Biochemist: Our target is a DUF4232 domain-containing protein from Amycolatopsis, and the binder is a 63-residue minibinder.
Target sequence: MAACEPATPSPERADVQVGETSATNPIAAPSCAADQLTGTLEPGSPGAGQRYATLVLTNKSGPACTVDGYGDLRLADADDTALPTDSWREPDPAPTPVVLAQGDAAQRELHWTVVRAPEEPADGPCQPEPERLEVTPPDRAGLIPVPWSFGPVCQHGWLGGGAYTAR
Starting binder, our first working design: GNYYYYNYPEYVDEFLRDLAELLGVEPDDLVFDEESLEVLEILREKYGDEFVEYMYDFFRRRR

Structure prediction before any mutation:
């Protein structure tokens, strides 16, 4: 007389799909290619002779990808000619992998100065006026063009900044 | 090494404002030339030798 016994065990985990999880491949998504990313600069509050902006890279592509580190920066004029650029990799924030799903963004805080080096012109612009910041993502080639509206970068194009962090 | 620049941005701001005031210019118009060297000696008492030497080395960078 065991017709309606508690013979139904708890739901089986057999419906868990095997091999669908990427947790067995701890390798992060591949490094973001330049053509997966779009970039913008957000102004920060200026200091005495000091300038700040936030560089934001957004994954506009479908596949997830990773930015990890600094990449490269190059100032360019209206004719896409490279201008003096001396980018410095600051230790804080330190590099950490930033995984960007579609629409996610990473950022770097950038700073530079308008205090002139001795050989830079005292009147007028210290350096040619940039129209663009050309950004190479970490571990990949290619250039992401980002409009630059902040005027000349003195000290021969000195740009400092920490590594990319999640936005 | 940019220890002071990165860790004490407000301290650098104060230094540049003081230097500009002593030189009779706006901070954005500063140039670290030979005249500024004389003024930097005045600021060593307030900021100390290590800081002033660090700022001098930073802003007189050459390519």
């Amino acid at each position: 007389m065991a017709a309606c016994e508690p013979a139904t065990p708890s739901p089986e985990r057999a419906d868990v799909q095997v091999g669908e999880t990427s947790a067995t491949n701890p390798i992060a998504a591949p490094s973001c290619a330049a053509d997966q990313l779009t970039g913008t600069l957000e102004p920060g509050s200026p200091g005495a002779g000091q300038r700040y902006a936030t560089l934001v890279l957004t994954n506009k592509s479908g596949p997830a990808c990773t930015v990890d580190g600094y990449g490269d920066l190059r100032l360019a004029d209206a004719d896409d000619t490279a201008l003096p650029t001396d980018s410095w990799r600051e230790p804080d924030p330190a590099p950490t992998p930033v995984v960007l799903a579609q629409g996610d963004a990473a950022q770097r805080e950038l700073h530079w100065t308008v205090v002139r080096a001795p050989e830079e012109p005292a009147d007028g612009p210290c350096q040619p006026e940039p129209e663009r910041l050309e950004v190479t993502p970490p571990d990949r080639a290619g250039l992401i063009p980002v409009p630059w509206s902040f005027g000349p970068v003195c000290q021969h194009g000195w740009l400092g900044g920490g590594a990319y962090t999640a936005r | 090494g940019n220890y002071y620049y990165y860790n004490y941005p407000e301290y650098v701001d104060e230094f540049l404002r003081d230097l500009a005031e002593l030189l009779g210019v706006e901070p954005d118009d500063l140039v670290f030339d030979e005249e500024s060297l004389e003024v930097l000696e005045i600021l060593r008492e307030k900021y100390g030798d290590e800081f002033v030497e660090y700022m001098y080395d930073f802003f007189r960078r050459r390519r």
How far can we trust the outcomes we'll discuss?

Structural biologist: Structures and outcomes alike are computed: a structure prediction model's score for the interface decides each one, and no assay has tested any of them.

Biochemist: Then take p.Leu16Glu, in the binder's first helix. Would this variant outcompete the working design for the target?

Structural biologist: No, it is predicted to lose by a wide margin, so Leu16 stays. In the working design, Leu16 packs against the target's Ala48. With Glu16 the model finds no pose it trusts, so there are no new contacts to read. A likely reason is that a charged side chain replaces a greasy one beside a small nonpolar residue.

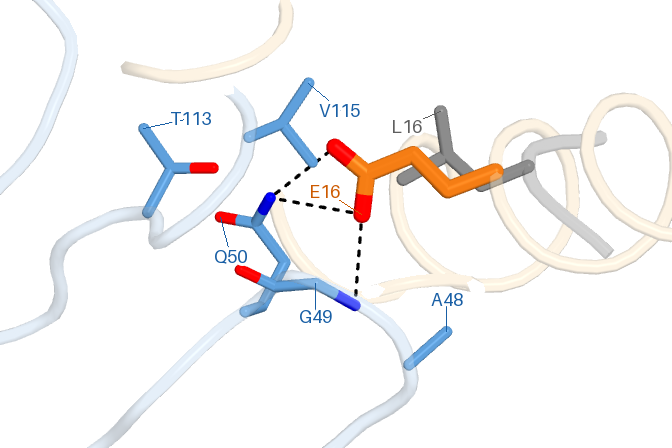
Close-up of p.Leu16Glu, with the old side chain gray, the new one orange and target residues blue, including Ala48, Gly49 and Gln50. Here and below, any dashes link polar atoms that lie close in one sampled model; the discussion ignores those that don't recur across predictions.

Biochemist: Next is p.Leu30Phe, in a binder loop. After that swap, how well does the binder bind?

Structural biologist: Probably less well than before, by the model's estimate, and the working design is unchanged. Leu30 packs on the target's Val115, and its backbone hydrogen-bonds with the backbone of Arg116. Phe30 keeps the Val115 contact but loses that backbone bond. Asp28's backbone bond to Arg116 goes too, as does Phe32's packing on Val115. Perhaps the bulkier ring disturbs how the loop sits.

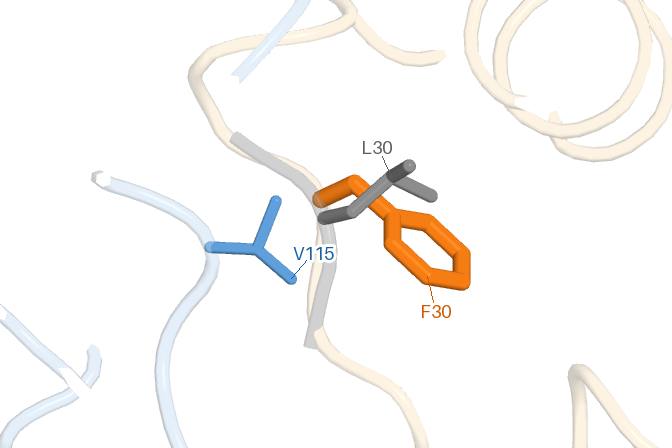
Close-up of p.Leu30Phe beside the target's Val115.

Biochemist: Now p.Arg62Glu, a charge reversal near the binder's C-terminus. Could it give the binder a tighter hold on the target?

Structural biologist: No, the predicted hold stays similar, and we keep Arg62. Arg62 only grazes the target's Glu119 here, and Glu62 has no lasting contact at all. With so little at stake in this pose, even reversing the charge plausibly costs little.

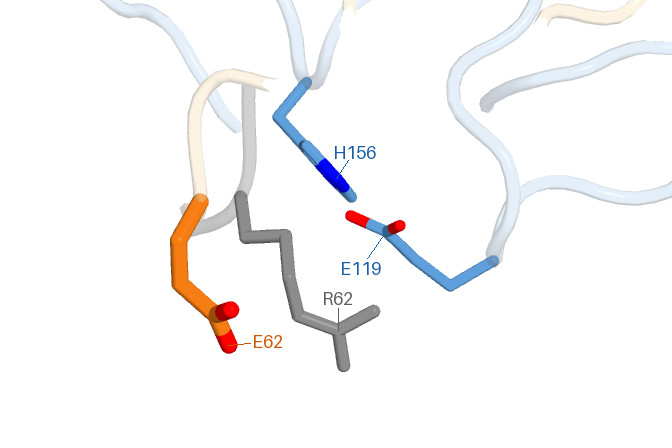
Close-up of p.Arg62Glu, with the target's Glu119 and His156.

Biochemist: Two swaps together: p.Glu10Pro in the first helix and p.Pro27His in a loop. Would this variant outcompete the working design?

Structural biologist: No, the prediction is a heavy loss, and neither swap is kept. Glu10 has no steady target contact, while Pro27 packs on the target's Ala48. The model offers no reliable pose for the pair. Proline often disrupts helices, so p.Glu10Pro is a plausible culprit, but nothing here separates it from p.Pro27His.

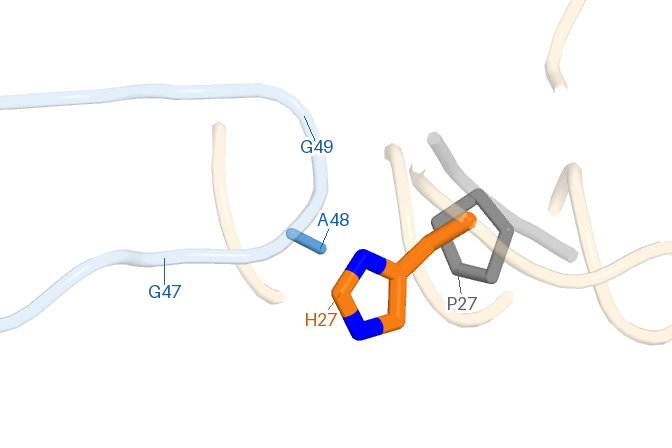
Close-up of p.Pro27His, with the target's Gly47, Ala48 and Gly49.

Biochemist: Consider p.Phe58Trp, in the third helix. How well does the binder bind after it?

Structural biologist: Probably about as well as before, so the working design keeps Phe58. Phe58 packs on the target's Trp158, whereas Trp58 packs on Gln50 instead. Binder residue Tyr5 loses its contacts with Gln50 and His111. The prediction comes out level all the same, perhaps because one large aromatic side chain can stand in for another.

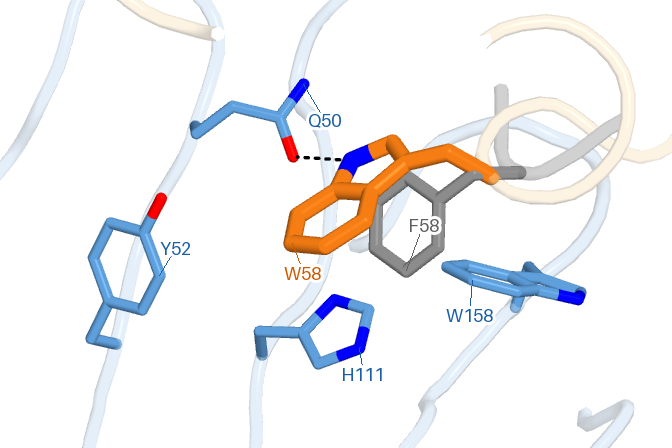
Close-up of p.Phe58Trp, the old binder laid onto the new pose, with the target's Gln50, Tyr52, His111 and Trp158.

Biochemist: Another pair: p.Arg17Tyr in the first helix and p.Arg61Trp near the C-terminus. Could they tighten the hold?

Structural biologist: No, a looser hold is predicted, and both arginines stay. Tyr17 still packs on the target's Ala48, as Arg17 does. Arg61 packs on Trp88 and Trp158, but Trp61 makes no steady contact. The whole pose shifts: Arg60 gains a salt bridge with Asp86, while Tyr5 loses its grip on Gln50. Losing Arg61's contacts may matter, though the pair was never split.

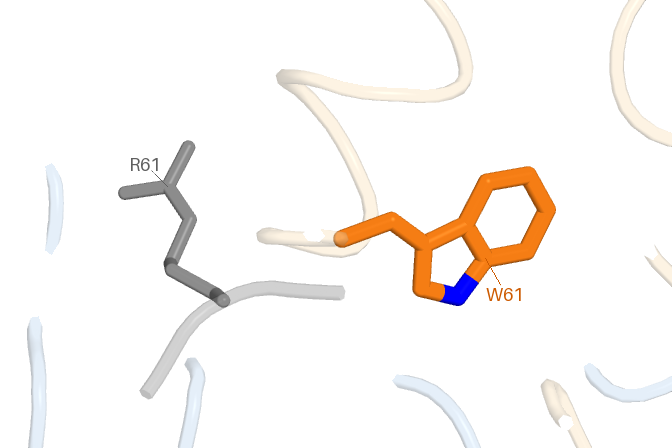
Close-up of p.Arg61Trp, the old binder laid onto the new pose, with no target residue near enough to be drawn.

Biochemist: What about p.Asp13Glu in the first helix with p.Ile42Leu in the second? Would that variant outcompete the working design?

Structural biologist: Yes, plausibly it would, and it becomes the new working design. Asp13 packs on the target's Gly47 and Ala48 and hydrogen-bonds to Gln50 and the backbone of Ala48. Glu13 packs on Gly47, Gln50 and Tyr52, and hydrogen-bonds to Tyr52. The longer side chain keeps the charge and probably reaches further. Residue 42 touches nothing on the target before or after, but its share of the gain can't be ruled out.

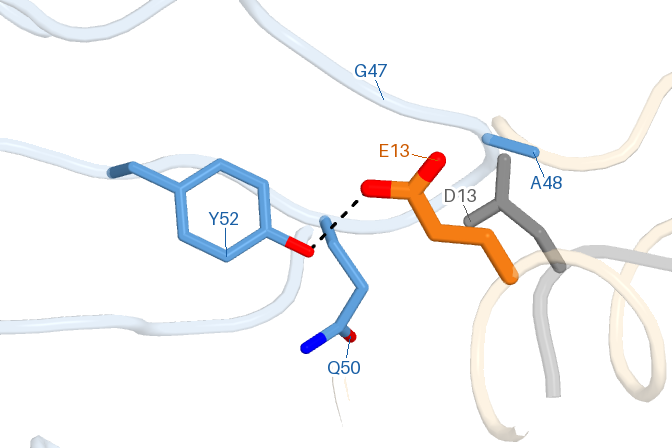
Close-up of p.Asp13Glu, with the target's Gly47, Ala48, Gln50 and Tyr52.

Biochemist: On that new background, p.Val12Asn, also in the first helix. How well does it bind?

Structural biologist: Probably much less well than before, so Val12 stays. Val12 packs on the target's Gln50, and with Asn12 the model has no pose it can stand behind. The swap gives up a nonpolar side chain for a polar one, which may suit this packed helix face poorly.

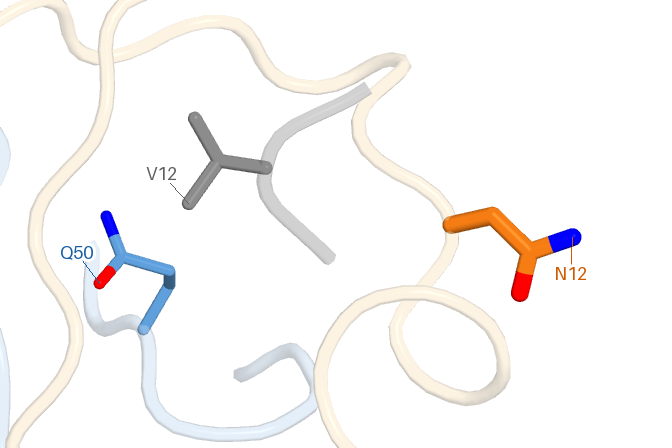
Close-up of p.Val12Asn, the variant laid onto the earlier design's pose, with the target's Gln50.

Biochemist: Now p.Asp28Asn in a loop, together with p.Phe59Leu in the third helix. Could this give a tighter hold?

Structural biologist: No, a looser one is expected, and neither swap is carried forward. Asp28 forms a salt bridge with the target's Arg51. Asn28 loses it, having no charge, yet still hydrogen-bonds to the backbone of Gly49 and packs on Val114. Leu59 keeps Phe59's contact with Val115 but drops the one with Gln155. The missing salt bridge is a reasonable suspect, not a proven one.

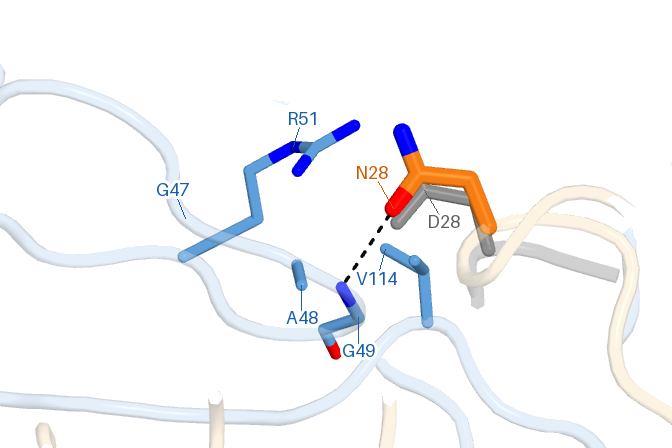
Close-up of p.Asp28Asn, with the target's Arg51, Val114 and Gly47 to Gly49.

Biochemist: Back to the first helix for p.Glu13Ile. Would it outcompete the working design?

Structural biologist: No, it is predicted to lose badly, and Glu13 remains. Glu13 packs on the target's Gly47, Gln50 and Tyr52 and hydrogen-bonds to Tyr52. Isoleucine can't make that side-chain hydrogen bond, which may be why the model no longer settles on a pose.

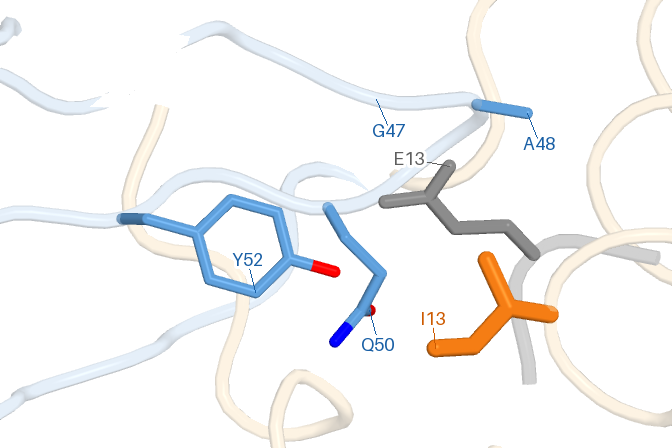
Close-up of p.Glu13Ile, the variant laid onto the earlier design's pose, with the target's Gly47, Ala48, Gln50 and Tyr52.

Biochemist: And p.Val12His with p.Pro27Val? How well does the binder bind with both?

Structural biologist: Probably far less well, so the working design stands. His12 loses Val12's contact with the target's Gln50, while Val27 packs on Ala48 just as Pro27 does. That makes position 12 the likelier problem, in keeping with the p.Val12Asn result, but the two swaps weren't tested apart.

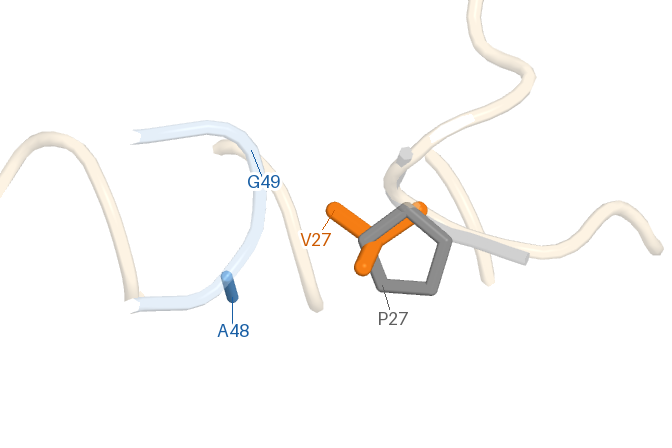
Close-up of p.Pro27Val, with the target's Ala48 and Gly49.

Biochemist: Try p.Glu13Ala and p.Pro27Ile together. Could they tighten the hold?

Structural biologist: No, the model expects a much looser hold, and both swaps are dropped. Glu13's contacts with Gly47, Gln50 and Tyr52 and Pro27's with Ala48 can't be followed, because no dependable pose emerges. Alanine is too short and nonpolar to replace glutamate's hydrogen bond. That fits the loss seen with p.Glu13Ile, though p.Pro27Ile may contribute.

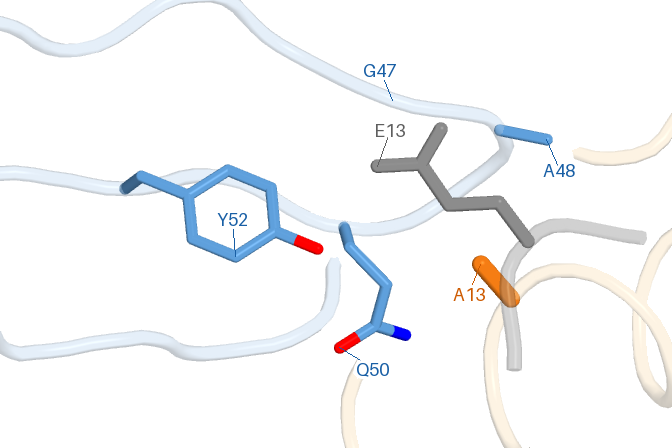
Close-up of p.Glu13Ala, with the target's Gly47, Ala48, Gln50 and Tyr52.

Biochemist: Next, p.Val31Leu in a loop and p.Phe58Glu in the third helix. Would this variant outcompete the working design?

Structural biologist: No, plausibly it would lose heavily, so neither is adopted. Leu31 still packs on the target's Arg116, and Glu58 still packs on Trp158. The listed contacts therefore don't explain the size of the drop. Putting a charge where an aromatic ring sat against tryptophan is the more drastic change, but the blame can't be assigned for certain.

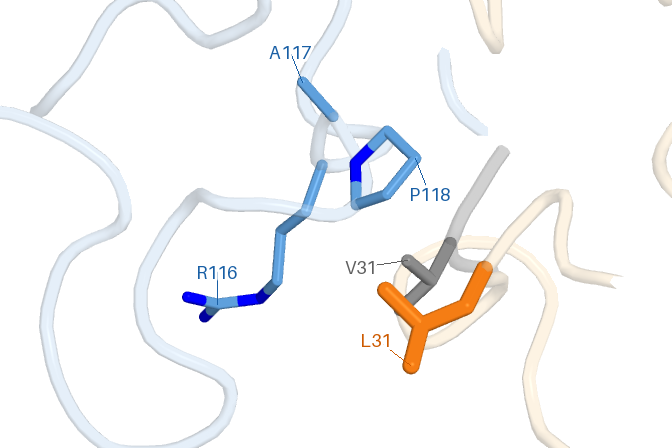
Close-up of p.Val31Leu, with the target's Arg116, Ala117 and Pro118.

Biochemist: Here's p.Asp29Asn, in the loop beside Asp28. How well does the binder bind after it?

Structural biologist: Probably about as well as before, and Asp29 is retained. Asp29 has no steady target contact, and Asn29 merely brushes Arg116. Elsewhere, Val12 loses its contact with Gln50 and Pro9 its contact with Tyr52, yet the prediction holds level. Small shifts like these evidently needn't change the outcome.

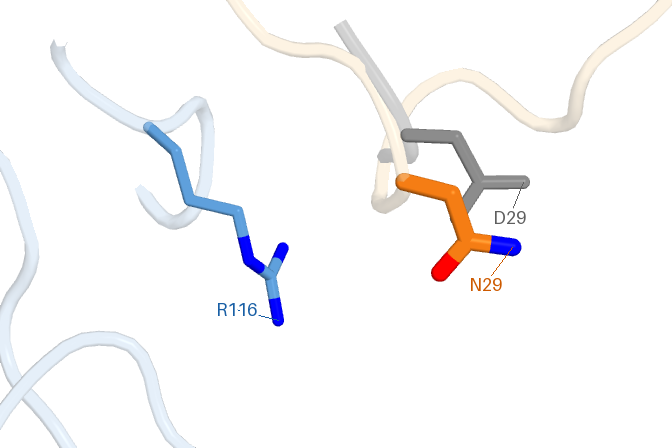
Close-up of p.Asp29Asn, with the target's Arg116.

Biochemist: Then p.Phe59Tyr, in the third helix. Could it give a tighter hold?

Structural biologist: No, the hold is predicted to stay similar, so Phe59 is kept. Phe59 packs on the target's Val115 and Gln155, and Tyr59 keeps only Gln155. Binder residue Asn2 picks up Trp88 and Trp158, which may compensate. The ring itself is preserved, with a hydroxyl added.

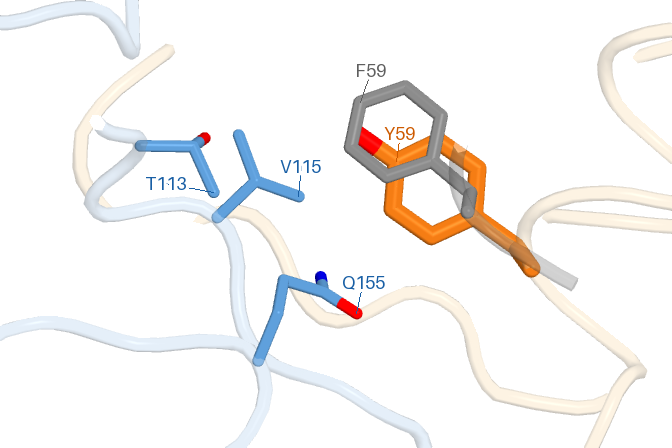
Close-up of p.Phe59Tyr, with the target's Thr113, Val115 and Gln155.

Biochemist: Two loop swaps now: p.Asp28Tyr and p.Phe32Asp. Would they outcompete the working design?

Structural biologist: No, a severe loss is predicted, and both are rejected. Asp28 holds the target's Arg51 through a salt bridge and hydrogen-bonds to Gly49's backbone. Phe32 shares a backbone hydrogen bond with Arg116. The model gives no trustworthy pose for the variant. Tyrosine can't supply the negative charge that faces Arg51, but p.Phe32Asp may be just as damaging.

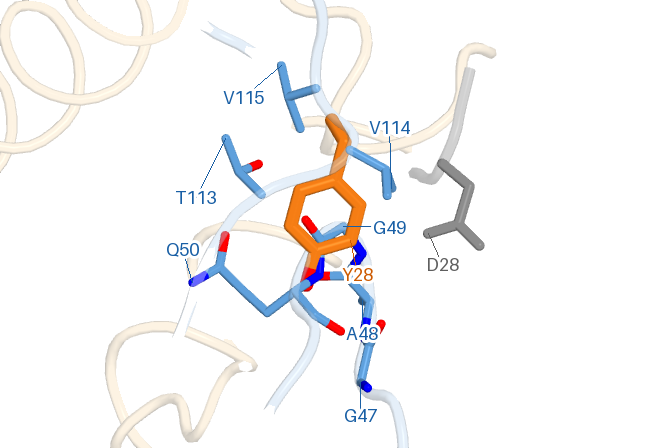
Close-up of p.Asp28Tyr, the variant laid onto the earlier design's pose, with target residues including Gly49, Arg51's neighbour Gln50, and Val114.

Biochemist: Back to the third helix with p.Phe58Leu. How well does it bind?

Structural biologist: Probably about as well as before, and Phe58 stays in the working design. Leu58 packs on the target's Trp158, as Phe58 does. Since tryptophan at this position also came out level, a sizeable nonpolar side chain seems to be enough, aromatic or not.

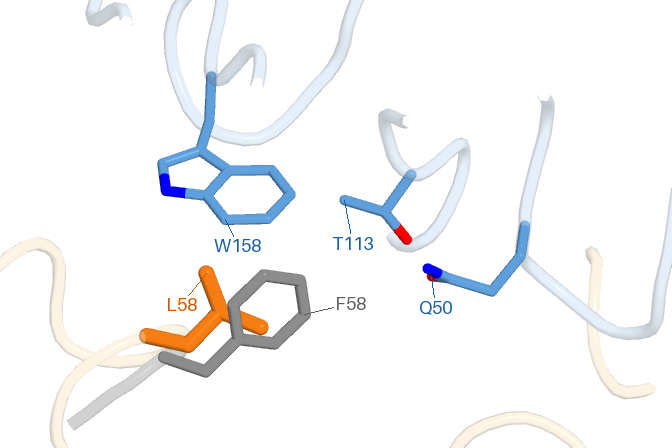
Close-up of p.Phe58Leu, with the target's Gln50, Thr113 and Trp158.

Biochemist: And p.Tyr3Lys, in the binder's first strand? Could it give a tighter hold on the target?

Structural biologist: Yes, a much tighter hold is predicted, and this variant becomes the working design. Tyr3 has no steady target contact. Lys3 forms a salt bridge with Asp86, packs on Trp88 and pairs backbone to backbone with Arg89. Neighbouring Tyr4 now packs on Tyr70 and Arg89. The likely key is a positive charge meeting Asp86's negative one.

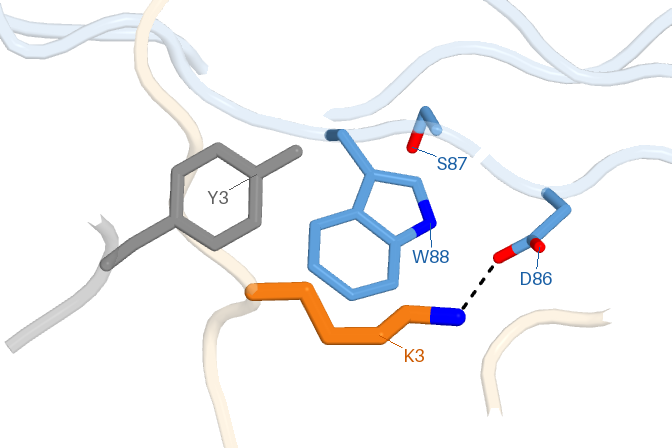
Close-up of p.Tyr3Lys, the old binder laid onto the new pose, with the target's Asp86, Ser87 and Trp88.

Biochemist: So which design finishes best overall?

Structural biologist: This last one, carrying p.Asp13Glu, p.Ile42Leu and p.Tyr3Lys. It is predicted to be far better than the starting design.
Final binder sequence: GNKYYYNYPEYVEEFLRDLAELLGVEPDDLVFDEESLEVLELLREKYGDEFVEYMYDFFRRRR

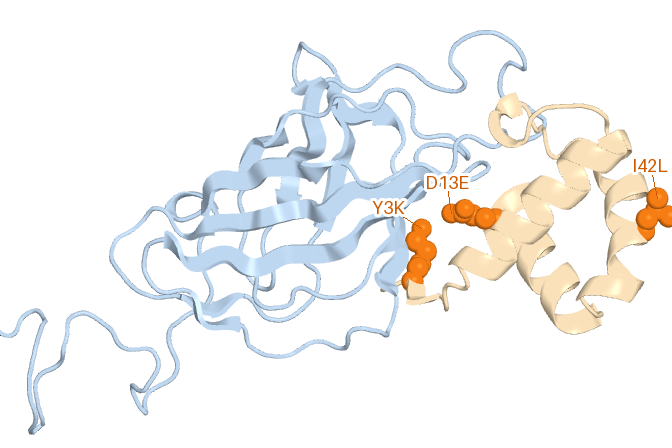
The whole final complex, target pale blue and binder pale orange, with the side chains that differ from the start as orange spheres.

Biochemist: What does this target want from a binder?

Structural biologist: The predictions favor a positive residue at position 3, facing Asp86, on a first strand that pairs with Arg89. In the first helix, they favor nonpolar side chains at 12 and 16, near Gln50 and Ala48, and a glutamate at 13 to reach Tyr52. Ile13 fails alone, and Ala13 fails in a pair.

In the loop, Leu30 does better than phenylalanine. An acidic Asp28 opposite Arg51 looks worth keeping, though both swaps there came with partners. Position 58 accepts phenylalanine, tryptophan or leucine against the Trp158 region; glutamate is best avoided, with the caveat that it was tried only alongside p.Val31Leu. Position 59 tolerates phenylalanine or tyrosine.

Pro27 remains unresolved, since every swap there had a partner. Position 62 tolerated a charge reversal at first, but in the final pose Arg62 forms a salt bridge with Asp86, so that tolerance may no longer hold. Above all, the predictions warn against placing polar or charged groups on the helix's nonpolar contacts, and against removing charges that already have a partner.